# Side-chain substitutions in a minibinder for 7-cyano-7-deazaguanine synthase

The target was 7-cyano-7-deazaguanine synthase from Chloroflexota.

Target sequence: MSDAMKNTRRAVLIVSGGMDSCVLSYYYAAAGFNLHLLSFDYGQRHLKELDYAKRYIEHLRQRYSSGPQALEILHETIELPIARLSPNSTSALLNADVEMPHGHYSDDNMKITVVPYRNPNMLLQAATVAWNEGASVIAYAAHAGDHSQYPDCRPAFVEAFNTMLARSMDDNTVTVEVPFMRFTKAQIARLGASLGVPFEQTWSCYEGGEQHCGLCGTCVERREAFLLAGVPDPTVYEREPDPSVYER

Starting minibinder: MEFDDFEIILALALLFVYAREQGISVAEITEEDIEAYVRRFGGEHDLTDEEIRVLVRMLVEEAKRQ

Predicted starting complex, target first:
């Protein structure tokens, strides 16, 4: 059976439980790539991200891993020691015994999101996997953010990273692709709808409750993306934000 | 008229979904299949004949990369 597998195209994708990663996975599967999906545990407190990645990957497998055009779809979680190497600010956030002085979880979540060199770390792990498996492509779901300036999601970063890869191995064949680089989240939602993505199997909320809280920045952006895309939002939210949040 | 990156990627994604529904692998899609699909897509989005020709050319090139 192994020598009957004729499709040699393979992509290694960095994936979370979020909708953008899910759309990325469906996009490459639709394009006929065998997939090796990498999730990362770098000390984040929310298990929902990893659980929801498993959920939508199971749906992806049900659609693409059987029949005459079956794809091989692998998924694994890799541990990154970023929290251990960043003991000052992140040790307080990773240590549940340290009580935060603020009563506002959004402020605490902002402090938690400081993860130094996260994308470079994840991309190097993905490049290592790709090189070992003969995959020529690694990809992640970075996109244009109107309000957040993440240096490691910009075209200049991707260009520099690809230059680094090309000079890291004499026989390097791996490149980073970022197909959504210039897309809005609404465009990603529109694309995902066209691909049949199970958006209800994705998770965006920082609060970690049973439902999306509806009030954190990621819930607001998610709801806005579906509204702007004209795509029915399947998400169940606990609360509705003040309408002024959408006016900016 | 020109197509931005999102429009090309969306059209390509829909072409891939179409091909799978027809039992056609991406490698087996012909230029005639692409043109037939694009004319259906263009009708739904009010594309001109020039826009259709440009999109067909772009999708043929992109399909070869996949």

Every structure and effect reported here was computed rather than measured.

## Round 1: D5Y+F6I+A13L

With D5Y+F6I+A13L applied to the starting design, predicted binding fell sharply. In the binder's first helix, D5 had grazed target F183, F6 had rested against F183, Q187 and R190, and A13 had met L195. The variant could not be placed reliably, so no single substitution could be blamed.

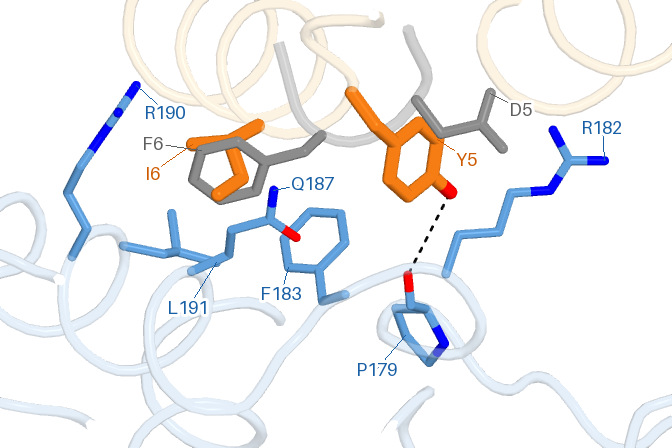
F6I and D5Y near target R182, F183, Q187 and R190, with old side chains gray, new ones orange and target residues blue. In every panel, a dashed line is a polar contact in that particular model; the description keeps to bonds found in a majority of the models.

## Round 2: F6W

F6W weakened predicted affinity. The larger ring kept target F183 and Q187 but left R190, and binder G23 lost its backbone hydrogen bond to target Q69. New salt bridges elsewhere did not compensate, suggesting that tryptophan fitted this site less well.

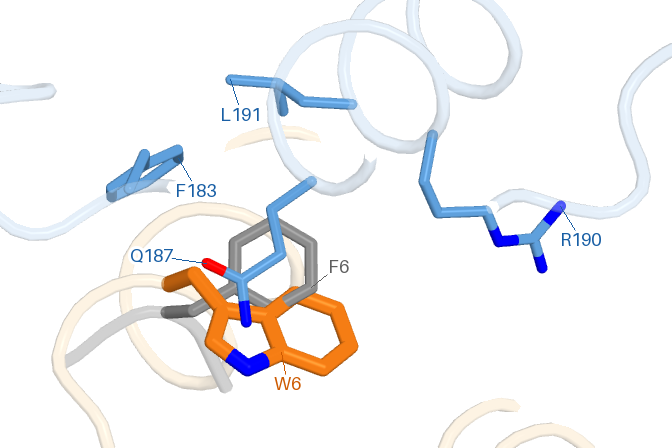
F6W beside target F183, Q187, R190 and L191.

## Round 3: F16K

When F16K was evaluated, it hurt predicted binding. Farther along the first helix, phenylalanine had covered target A30 and A31, whereas lysine reached only A31, and the G23 hydrogen bond again disappeared. A charged side chain was probably a poor partner for these methyl groups.

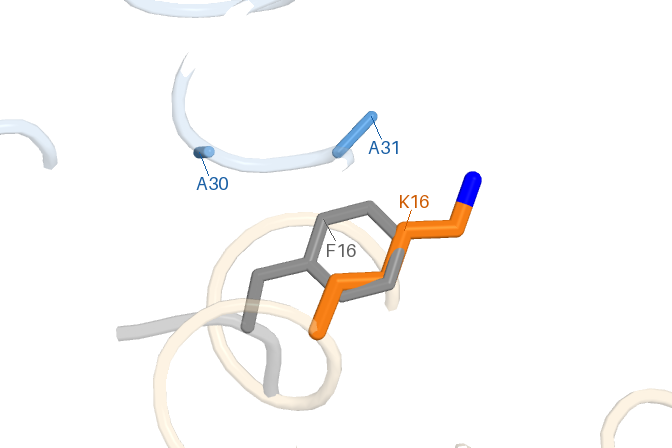
F16K beside target A30 and A31.

## Round 4: I9F

I9F was predicted to bind better than the starting design and became the working design. Isoleucine had touched target Y27 and F183; phenylalanine kept both and added P179, F180 and L191, while binder F6 also reached L191. The flat ring appeared to fill this nonpolar, aromatic-rich site more completely.

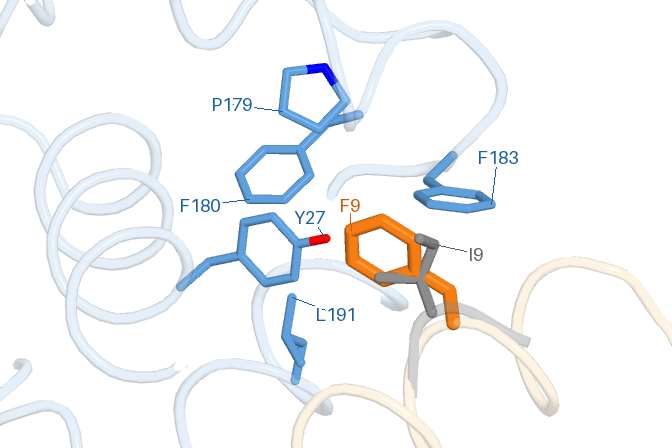
I9F among target Y27, P179, F180, F183 and L191.

## Round 5: F6E

Once F6E was introduced, predicted binding dropped steeply, and no dependable pose remained. F6 had lain across target F183, Q187, R190 and L191. Although glutamate might in principle pair with R190, the site seemed to require the ring's nonpolar surface.

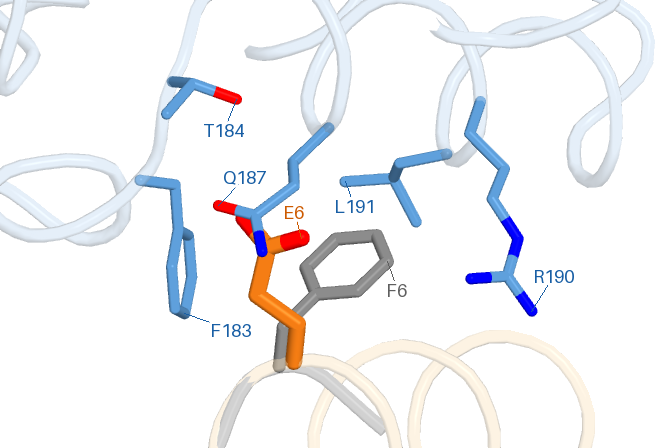
F6E overlaid on the working design's pose, near target F183, Q187, R190 and L191.

## Round 6: D5W+F6D+L10F

D5W+F6D+L10F greatly weakened predicted affinity. It removed the binder's F6 ring, the aspartate that by then formed a salt bridge with target R182, and the leucine against target L191. The pose was uncertain; the result resembled F6E, but the acid at position 6 was not tested alone.

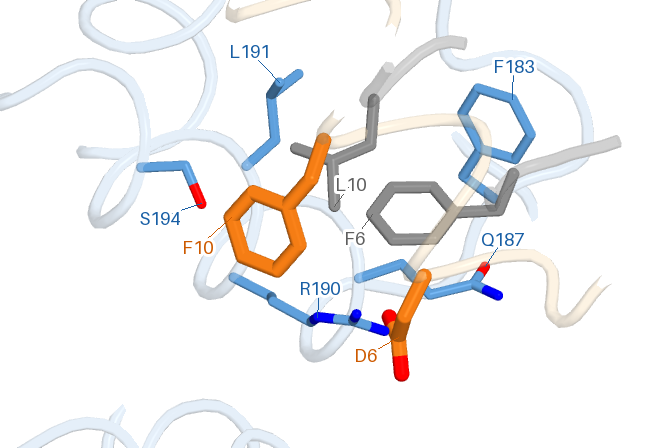
F6D and L10F overlaid on the working design's pose, near target F183, R190, L191 and S194.

## Round 7: F9N+R20V+V26I

On evaluation, F9N+R20V+V26I badly hurt predicted binding. Besides the binder's F9 ring, it replaced R20, which had touched target Y64 and Q69 and hydrogen-bonded to the Q69 backbone, and the loop residue V26, beside target A31. Without a credible pose, their contributions could not be separated.

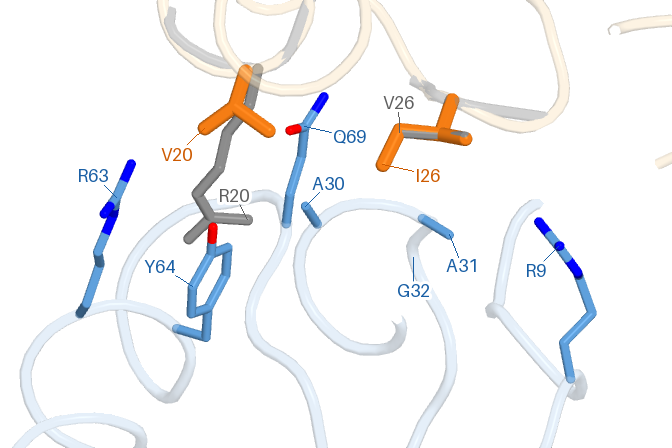
R20V and V26I overlaid on the working design's pose, near target A31, Y64 and Q69.

## Round 8: D5E+V38A+E62R

Against the working design, D5E+V38A+E62R was predicted to bind far better, and all three substitutions were carried forward. The longer E5 kept the salt bridge to target R182 and also lay against R182 and F183. Positions 38 and 62, in the second and third helices, had no lasting target contact before or after.

Binder R20 gained a hydrogen bond to the target's Y64 backbone, and binder E44 gained bonds to R190 and S194, while binder I24 and V26 lost their contacts with Q69 and A31, respectively. Glutamate's extra reach may have helped, but no variant isolated it.

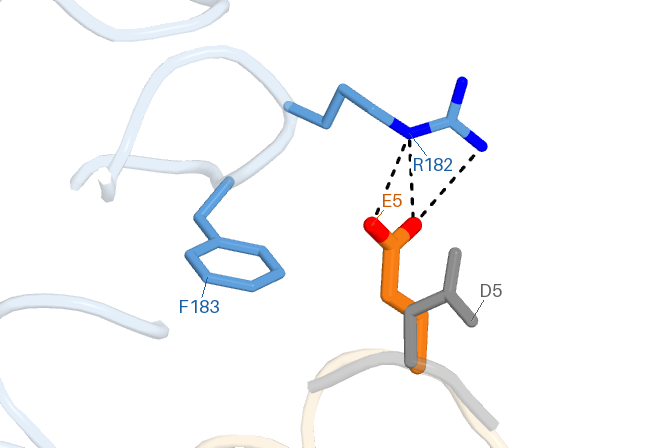
D5E beside target R182 and F183.

## Round 9: F9W

With F9W in place, predicted binding fell markedly. Tryptophan retained target Y27, P179 and F183 but lost F180 and L191, and binder L10 also left L191. The bulkier ring probably could not seat as fully as phenylalanine.

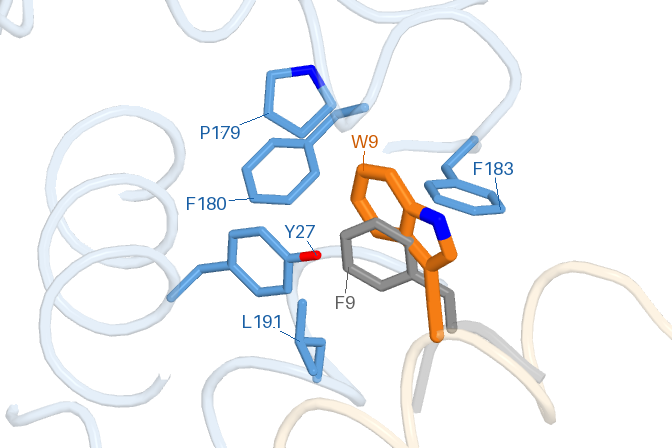
F9W among target Y27, P179, F180, F183 and L191.

## Round 10: E5V+F6Q+E7S

E5V+F6Q+E7S severely weakened predicted affinity and left no reliable pose. The binder gave up the F6 ring together with its flanking acids, E5 and E7, which had paired with target R182 and R190. Lost packing and lost charge pairing could both have contributed.

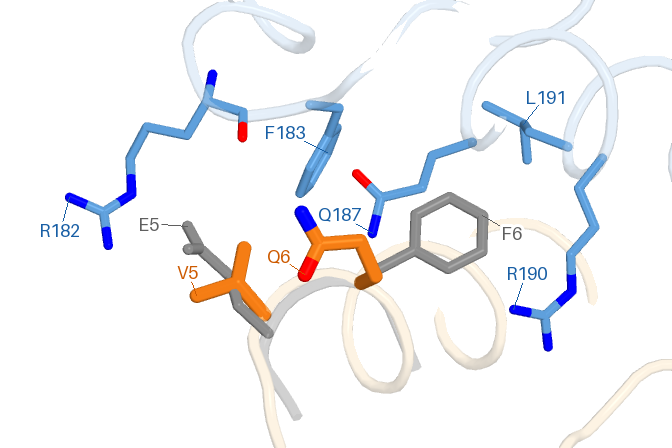
F6Q and E5V overlaid on the working design's pose, near target R182, F183 and R190.

## Round 11: F6L+L14S+R20S

F6L+L14S+R20S was assessed as greatly harming predicted binding. It shrank side chains along the first helix: F6 by target F183, L14 against S194, and R20 at Y64 and Q69. No convincing complex emerged to show which loss mattered most.

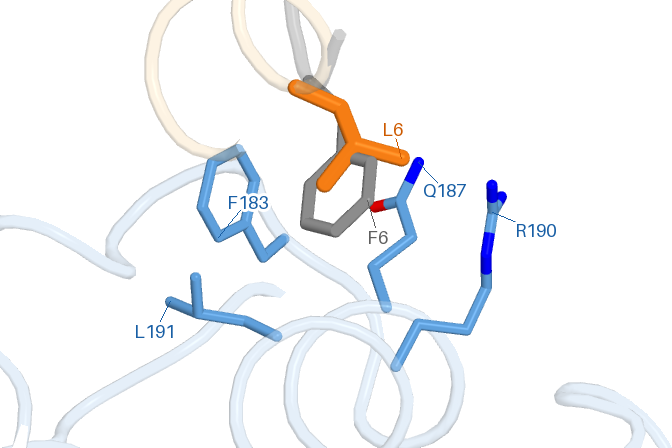
F6L beside target F183, Q187, R190 and L191.

## Round 12: F9N+R20E+E44Q

Compared with the working design, F9N+R20E+E44Q was much worse in predicted binding. N9 hydrogen-bonded to target Y27 and still touched F183, but abandoned P179, F180 and L191; binder F6 and L10 lost L191 too. E20 traded the Y64 and Q69 contacts for a salt bridge with target R63, while Q44, in the second helix, kept the bonds to R190 and S194. The new polar contacts apparently could not replace those lost.

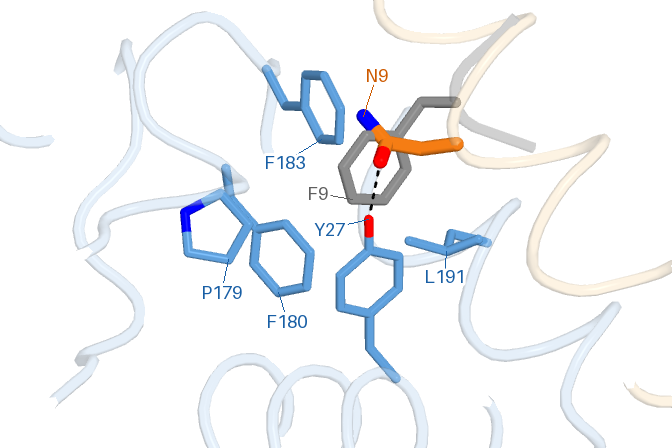
F9N among target Y27, P179, F180, F183 and L191.

## Round 13: F16H

When F16H was applied, predicted binding stayed about level, and F16 was retained. Histidine touched target A31 but not A30, just as lysine had, so losing A30 seemed insufficient to explain the earlier decline. A largely neutral ring may have been easier to accommodate than a charged chain.

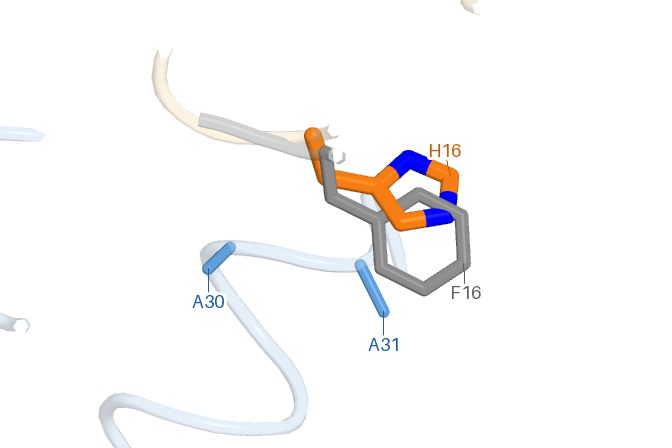
F16H beside target A30 and A31.

## Round 14: F6L+F16M+E44N

F6L+F16M+E44N strongly reduced predicted affinity. L6 kept target F183, Q187 and R190 but missed L191, M16 touched only A31, and the shorter N44 held S194 but lost the hydrogen bond to R190. Binder V17 picked up target A30. These modest contact changes did not clearly explain so large a decline.

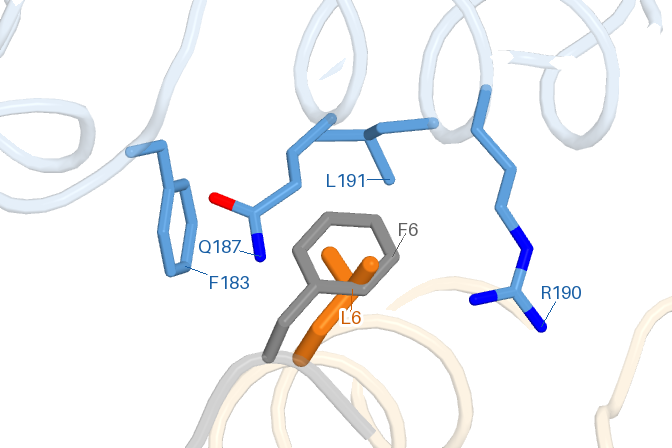
F6L near target F183, Q187, R190 and L191.

## Round 15: R20A

Tested alone, R20A did considerable harm to predicted binding. Arginine had lain against target Y64 and Q69 and hydrogen-bonded to both backbones; alanine made no persistent contact. The distant binder E44 also lost target R190 and S194, suggesting that R20 helped position the whole binder.

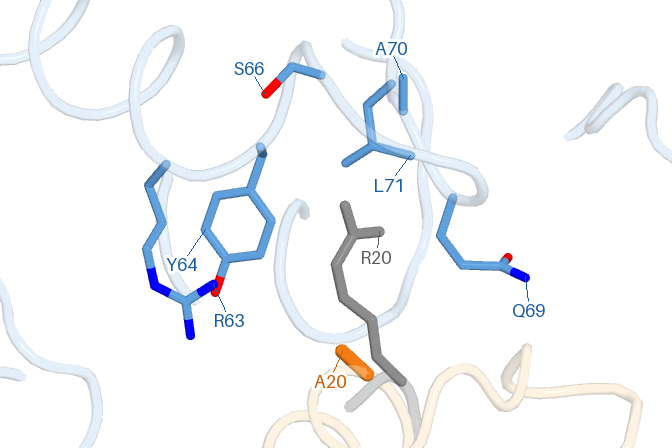
R20A near target R63, Y64 and Q69.

## Round 16: R20F

Relative to the working design, R20F was predicted to bind far worse. The ring still touched target Y64 and Q69 but could not donate hydrogen bonds. Binder E5 lost its salt bridge and E44 its hydrogen bonds, and new contacts from binder E21, G23 and V26 did not compensate. Together with R20A, this implied that arginine's hydrogen bonding mattered beyond its bulk.

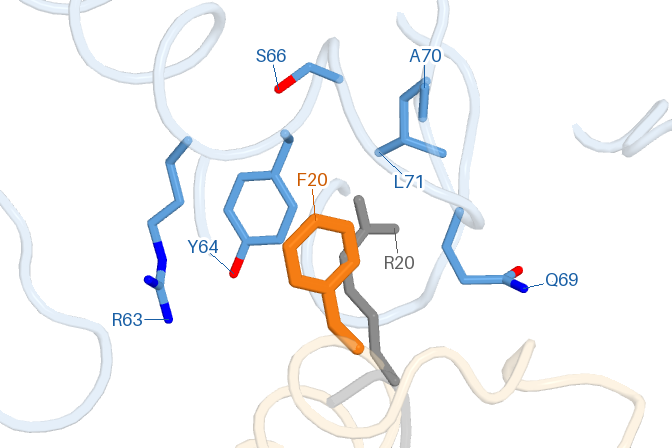
R20F near target R63, Y64 and Q69.

## What the predictions favored

The best design carried D5E+I9F+V38A+E62R. It was predicted to bind far better than the starting design, with a confidently modelled interface.

Final minibinder: MEFDEFEIFLALALLFVYAREQGISVAEITEEDIEAYARRFGGEHDLTDEEIRVLVRMLVERAKRQ

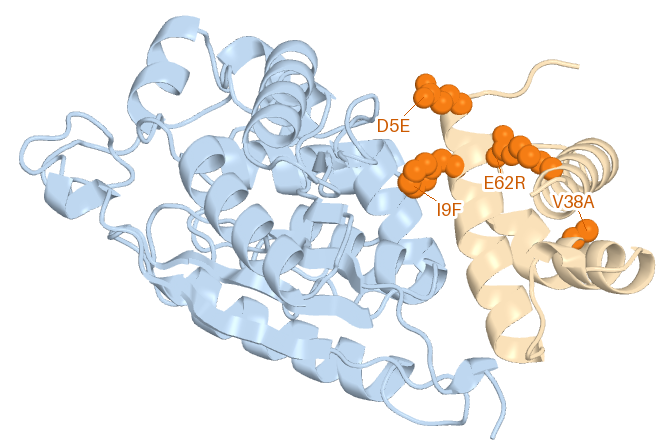
The final complex, with the target pale blue, the binder pale orange and side chains that differ from the start as orange spheres.

The predictions favored phenylalanine at binder positions 6 and 9, the first across target F183, Q187, R190 and L191, the second among Y27, P179, F180, F183 and L191. Tryptophan was disfavored at both, as was glutamate at 6, and every combination placing a polar residue at either fared poorly. Position 20 called for arginine, which could hydrogen-bond to the target's Y64 and Q69 backbones; neither alanine nor phenylalanine could stand in for it.

Around these anchors, the favored design set E5 and E7 against target R182 and R190, E44 against R190 and S194, and L10 and L14 on L191 and S194, although none was varied alone. Position 16, over target A30 and A31, accepted phenylalanine or histidine, while lysine was best avoided.